# Side-chain requirements of a nanobody against a Phytophthora BRCT domain

A surface that mixes proline-rich loop with helices bearing hydrophobic, polar and charged side chains poses a chemical problem: a binder must cover the nonpolar patches without leaving buried polar groups unpaired. The site examined here, on a BRCT domain-containing protein from Phytophthora, was of this kind.

Target sequence: MLFADFCFHVIGEFLPPMPPITELNTLICMGGGELIAFMDEIPEEMHKRENRTRKLIIVSDKINPIALRQLTRQLKAQPQVNAVSSAIIVNYLWVINSISEAKLRELP

Starting nanobody: QVQLVESGGGLVQAGGSLRLSCAASGFTISDSLAAWYRQAPGKEREWVAAIIGSGGITKYADSVKGRFTISRDNAKNTVYLQMNSLKPEDTAVYYCYVAKENSYWGQGTQVTVSA

All structures were predicted, and all effects on binding were computed from them rather than measured. Residues were numbered sequentially along each chain, without an antibody numbering scheme. Each mutant was built on and compared with the working design, the best obtained up to that point. Initially this was the starting nanobody, which could not be placed reliably on the target.

## 1. A50S/S54D

Both replacements made CDR2 more polar, at positions with no assignable contacts. The predicted affinity of the mutant came out behind that of the starting nanobody. Its placement remained uncertain, leaving no structural explanation, and the pair was discarded.

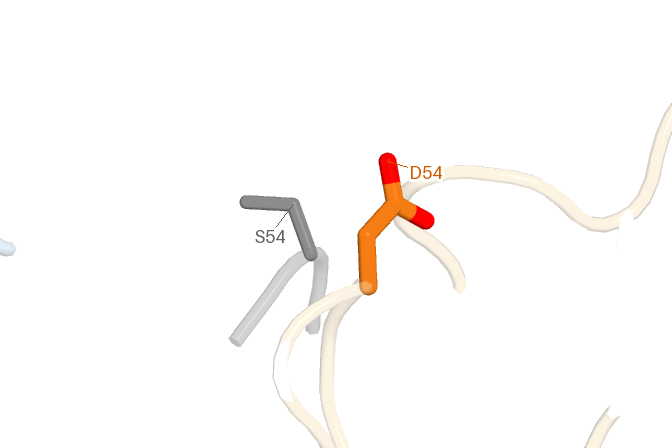
S54D, with the old binder laid onto the new pose and no target residue near enough to draw; close-ups show old side chains in gray, new ones in orange and target residues in blue. Throughout, dashed lines are the polar contacts of just the one model drawn; the discussion ignores those that don't recur across predictions.

## 2. K100G/N102D

These replacements removed a positive charge from CDR3 and added a negative one; neither original residue had known partners. The modelled complex seemed more tightly bound, and the mutant became the working design. Asp102 hydrogen-bonded to target Asn64, while Gly100 grazed target Ile63 and Asn64. The new bond may have anchored the loop, although removing the long lysine could also have helped.

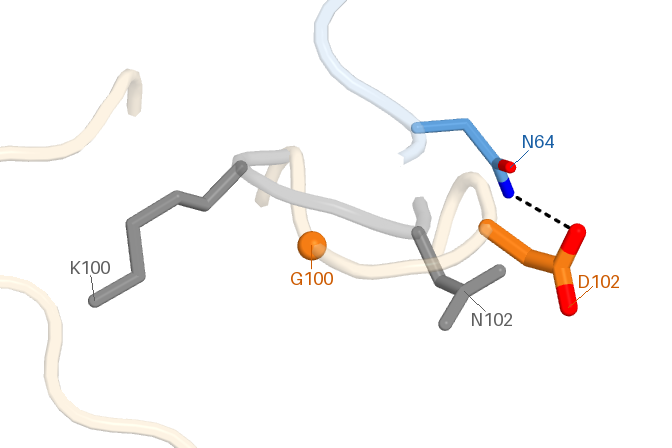
K100G/N102D near target Asn64, with the old binder laid onto the new pose.

## 3. A99D

Ala99 of CDR3 made only marginal contact with target Ile63. With aspartate there, the predicted affinity improved greatly, and the replacement was kept. Asp99 lay against Ile63 and hydrogen-bonded to target Tyr92. Its longer side chain apparently met two needs, covering a nonpolar neighbor while offering an acceptor to the tyrosine hydroxyl.

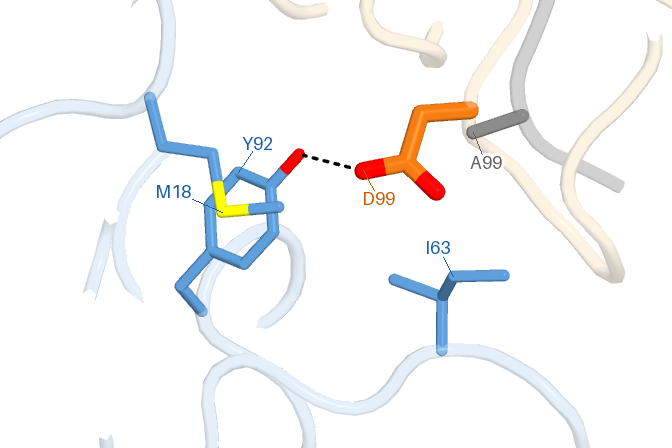
A99D with target Met18, Ile63 and Tyr92.

## 4. L33F

Leu33 of CDR1 rested against target Pro17, Met18 and Tyr92. The computed affinity of the phenylalanine mutant fell far behind that of the working design, and no dependable binding pose remained. A rigid aromatic ring was probably ill-fitted to the space that leucine occupied.

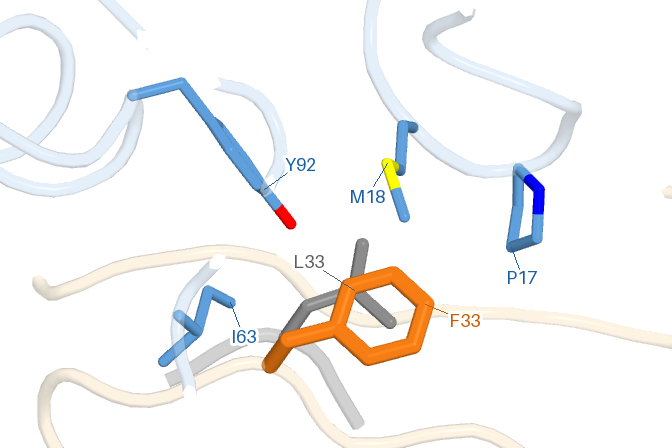
L33F with target Pro17, Met18, Ile63 and Tyr92.

## 5. S32A

Ser32 of CDR1 only brushed target Leu93. With alanine, the predicted complex seemed about as tightly bound, and the working design was unchanged. Ala32 made the same faint contact, suggesting that the serine hydroxyl contributed little.

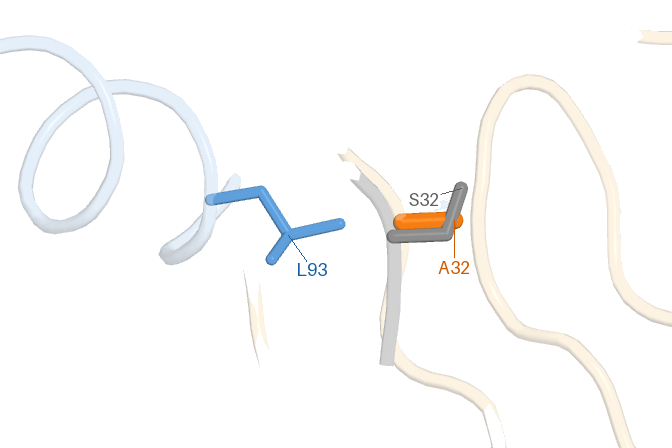
S32A beside target Leu93.

## 6. S32A/S54I

S32A, beside target Leu93, was next combined with a CDR2 replacement. Ser54 hydrogen-bonded to target Asn97, Ser100 and Glu101, lay against Glu101, and made a further bond to Asn97 through its backbone. The predicted affinity improved, and both replacements were carried forward.

Ala32 still only grazed Leu93. Ile54 kept the backbone bond and packed against Asn97 and Glu101, although the serine's side-chain bonds disappeared, as did a backbone bond from binder Gly55 to target Ser100. Since S32A alone had been neutral, the gain probably came from isoleucine. Covering this helix may have been worth more than hydrogen bonds for which water could compete.

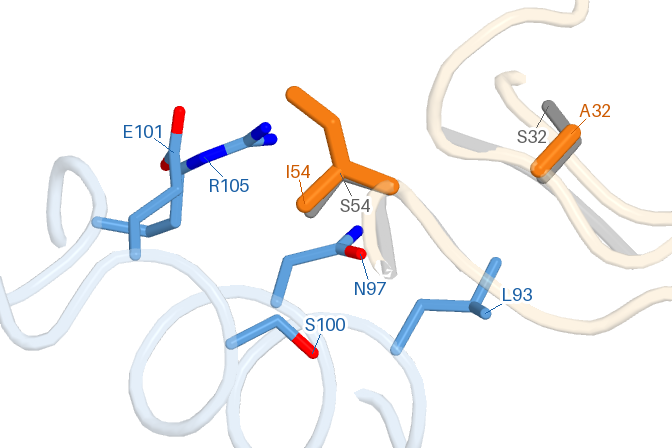
S32A/S54I with target Leu93, Asn97, Ser100, Glu101 and Arg105.

## 7. D31Q

Asp31 of CDR1 lay against target Arg105 in a salt bridge, and its backbone bonded to target Asn97. The mutant's predicted affinity came out behind that of the working design. Gln31 retained the backbone bond but offered Arg105 only a hydrogen bond, so loss of the charge pair was the likely cause. CDR2 also shifted, gaining contacts with target Ser100 while binder Ile52 left target Ile96.

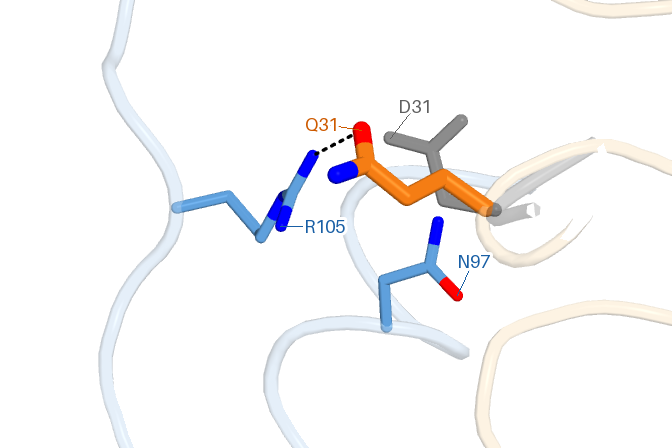
D31Q with target Asn97 and Arg105.

## 8. D99N/D102N

Both CDR3 aspartates were converted to amides. Asp99 had engaged target Ile63 and Tyr92, while Asp102 had bonded to target Asn64 and packed against it and Pro65. The modelled complex seemed more loosely bound. Asn99 preserved both interactions, but Asn102 lost its hydrogen bond and barely reached the target loop; binder Ile52 also lost target Ile96. This pointed toward position 102, although an effect of charge at position 99 could not be excluded.

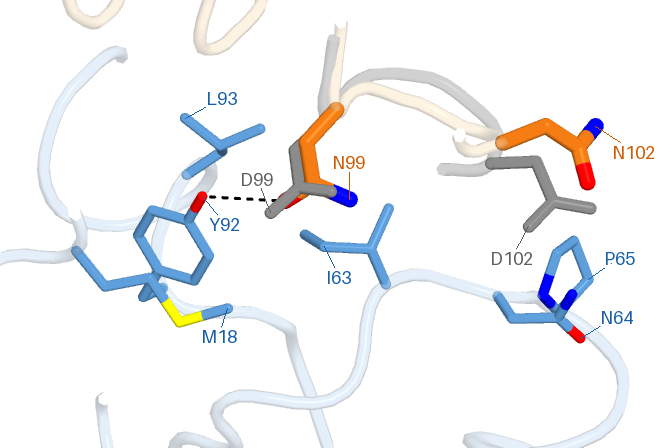
D99N/D102N with target Ile63, Asn64, Pro65 and Tyr92 among the surrounding residues.

## 9. D31N/L33V

This mutant neutralized Asp31, the partner of target Arg105, and shortened Leu33, which now contacted target Pro17 and Tyr92. The predicted affinity declined steeply, and the nanobody could no longer be positioned with confidence. Loss of the salt bridge and reduced hydrophobic reach were both plausible causes, but could not be separated.

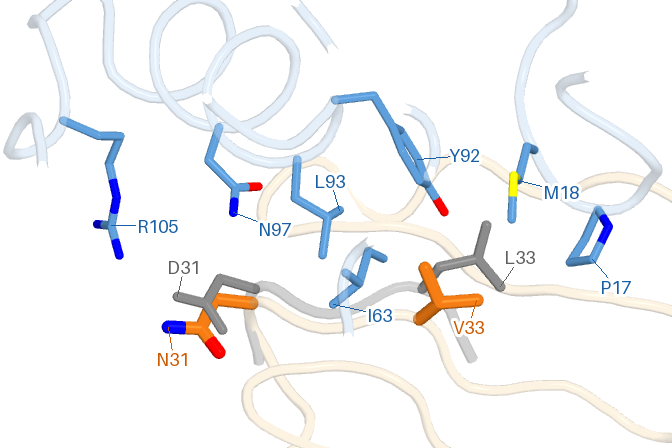
D31N/L33V amid target residues including Pro17, Tyr92, Asn97 and Arg105.

## 10. G55L/K59R

In CDR2, Gly55 grazed target Ser100 and Lys59 formed a salt bridge with target Glu23. The mutant trailed the working design in computed affinity. Leu55 packed against Ser100 and Arg59 kept the bridge, but binder Ile52 and Ile54 lost their packing on target Ile96 and Asn97, respectively. The added bulk may have displaced the loop, though neither replacement was tested alone.

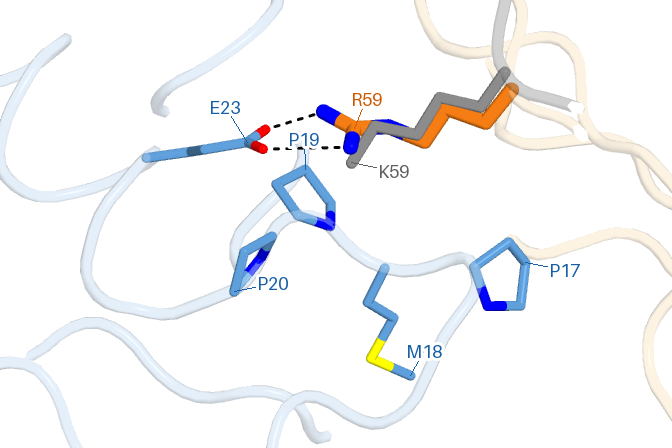
K59R with target Pro17, Met18, Pro19, Pro20 and Glu23.

## 11. D99L

Leucine, similar in shape but nonpolar, replaced the Asp99 that contacted target Ile63 and bonded to target Tyr92. The predicted complex seemed much more loosely bound. Leu99 still covered Ile63 but could not form the hydrogen bond. Binder Asp31, Leu33 and Ile52 also lost packing contacts, which new contacts from binder Gly55 and Glu101 did not offset. The bond to Tyr92 therefore appeared to help seat the whole interface.

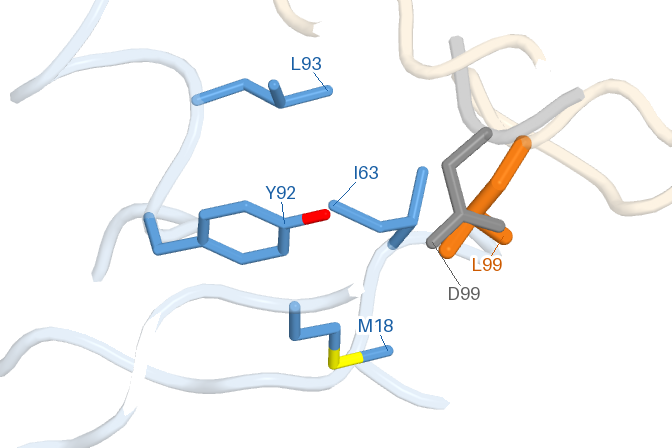
D99L with target Met18, Ile63, Tyr92 and Leu93.

## 12. I52Q/I54N

Amides replaced two CDR2 isoleucines: Ile52, which covered target Ile96, and Ile54, which covered target Asn97 and Glu101. The computed affinity declined sharply, with no credible pose remaining. The loop had presumably lost the nonpolar surface it presented to the helix, though each replacement's share was unknown.

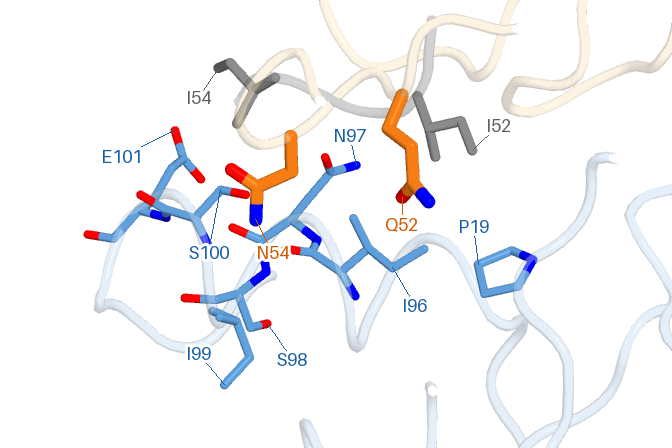
I52Q/I54N laid onto the earlier design's pose, near target residues including Ile96, Asn97, Ser100 and Glu101.

## 13. G53T

Gly53, between those isoleucines, lightly touched target Ile96 and Asn97. The predicted affinity of the threonine mutant came out far behind that of the working design, and its placement was unreliable. A branched side chain may have found no room so close to the helix.

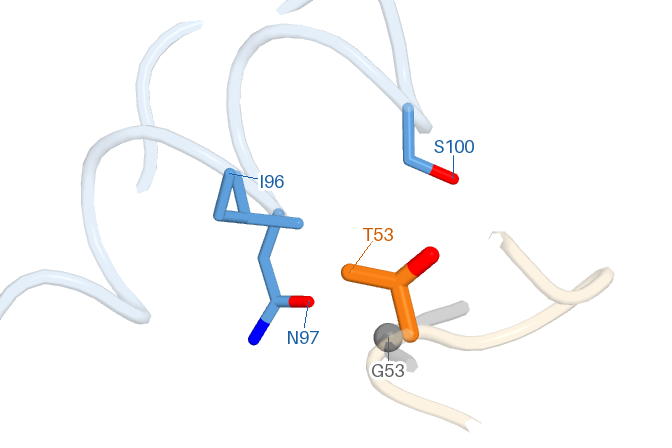
G53T with target Ile96, Asn97 and Ser100.

## 14. G53S

The same glycine, next to target Ile96 and Asn97, was changed to the smaller, unbranched serine. The modelled complex seemed far more loosely bound and lacked a well-defined pose. Branching alone thus could not explain the threonine result; even a small side chain appeared to be unwelcome.

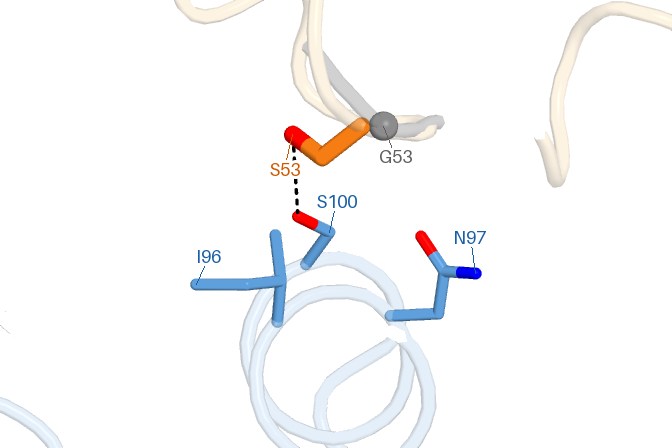
G53S with target Ile96, Asn97 and Ser100.

## 15. I54T/D99Y

Ile54, against target Asn97 and Glu101, became smaller and more polar, while Asp99, against target Ile63 and Tyr92, became aromatic. The predicted affinity dropped heavily, and no trustworthy pose was obtained. Thinner packing in CDR2, crowding in CDR3, or both could have been responsible.

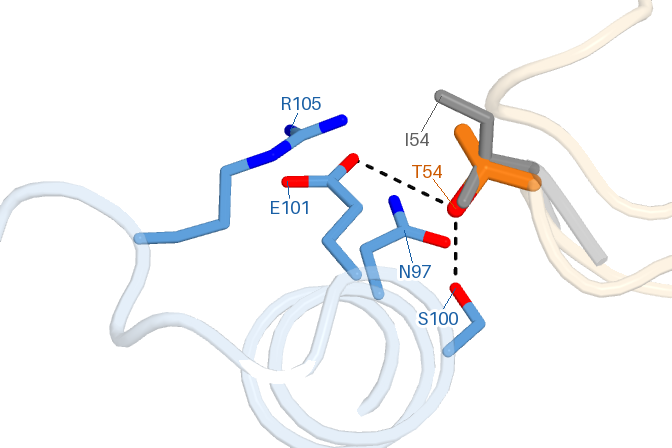
I54T with target Asn97, Ser100, Glu101 and Arg105.

## 16. G53H

Histidine introduced a polar ring where Gly53 skirted target Ile96 and Asn97. In computed affinity the mutant fell far short of the working design, and its position on the target was uncertain. Together with threonine and serine, this suggested that glycine allowed either a close approach or a backbone conformation that the others could not match.

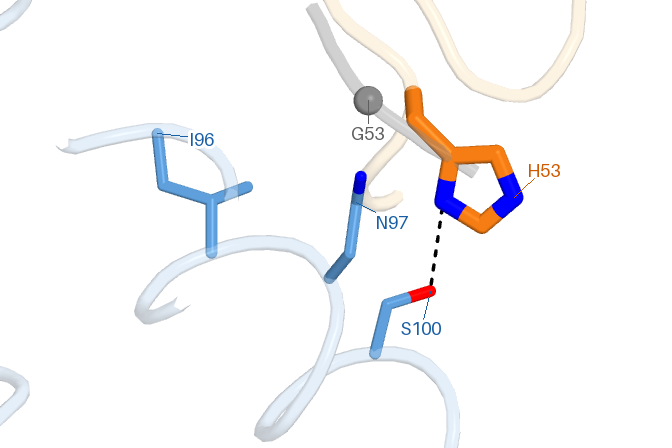
G53H with target Ile96, Asn97 and Ser100.

## 17. I54F

A larger hydrophobic residue replaced Ile54 against target Asn97 and Glu101. The predicted complex seemed much more loosely bound. Phe54 kept the backbone bond and the contact with Glu101 but no longer packed on Asn97. Binder Gly55 gained a bond to target Ser100, and binder Ile57 displaced Ile52 as the partner of target Ile96. In CDR3, Asp99 lost its bond to target Tyr92 and Asp102 its packing on target Asn64. The ring probably shifted the nanobody, indicating that shape mattered as well as hydrophobicity.

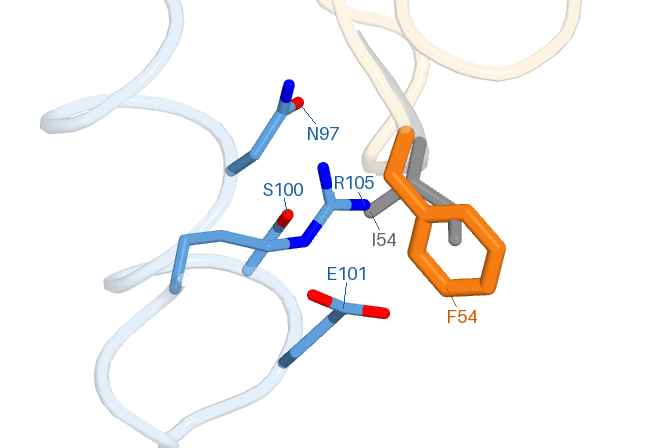
I54F with target Asn97, Ser100, Glu101 and Arg105.

## 18. L33V/K59R

Leu33, on target Pro17 and Tyr92, was shortened, and Lys59, paired with target Glu23, became arginine. The predicted affinity declined greatly. Val33 kept Pro17 but exchanged Tyr92 for target Leu93. Arg59 retained the salt bridge, bonded to the backbone of target Pro17 and Met18, and lay against Pro19.

Despite further new contacts from binder Ala35 and Glu101, Asp99 lost its bond to target Tyr92, and Asp31 and Asp102 lost packing. Either replacement might have drawn the nanobody toward the proline-rich loop at the expense of more valuable interactions.

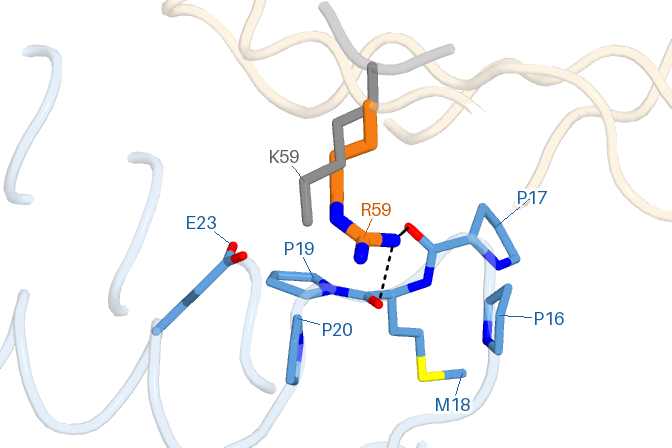
K59R beside target Glu23 and the loop from Pro16 to Pro20.

## 19. L33V/I54S

Valine replaced Leu33 against target Pro17 and Tyr92, and serine was restored for Ile54 against target Asn97 and Glu101. The mutant's predicted affinity came out far behind that of the working design, with no reliable pose. Each new residue had been compatible with a defined complex in another background, so thinning both contacts together may have been the cause.

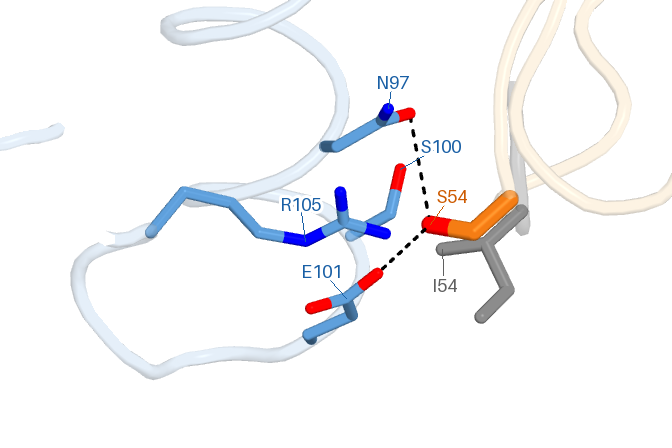
I54S with target Asn97, Ser100, Glu101 and Arg105.

## The resulting design and the demands of the site

The best design was mutant 6, carrying S32A/S54I/A99D/K100G/N102D. It had a confidently modelled interface and far better predicted binding than the starting nanobody.

Final sequence: QVQLVESGGGLVQAGGSLRLSCAASGFTISDALAAWYRQAPGKEREWVAAIIGIGGITKYADSVKGRFTISRDNAKNTVYLQMNSLKPEDTAVYYCYVDGEDSYWGQGTQVTVSA

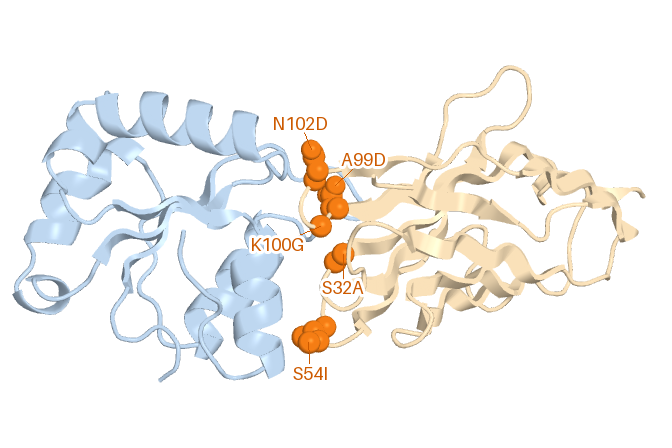
The final complex, with the target in pale blue, the binder in pale orange and side chains differing from the start as orange spheres.

The predictions favored aspartate at three binder positions: 31, to pair with target Arg105; 99, to bond to target Tyr92 while covering Ile63; and 102, to bond to target Asn64 beside Pro65. Lys59 supplied the opposite charge for target Glu23. Among these polar contacts, they favored medium-sized aliphatic side chains: Leu33 on target Pro17 and Tyr92, Ile52 on target Ile96, and Ile54 on target Asn97 and Glu101. Binder Ala50 and framework Trp47 covered target Pro17, with Trp47 also reaching Pro16, and the backbones of binder residues 31 and 54 bonded to target Asn97. Position 53 was best left as glycine, whereas position 32 accepted serine or alanine.

The predictions disfavored aromatic rings at 33 and 54, a nonpolar residue at 99, neutralization of the aspartates, and every side chain tried at 53. Combinations containing valine at 33 or arginine at 59 also fared poorly. Above all, they favored keeping the bond to target Tyr92 and the close fit of CDR2 against the helix over adding contacts elsewhere.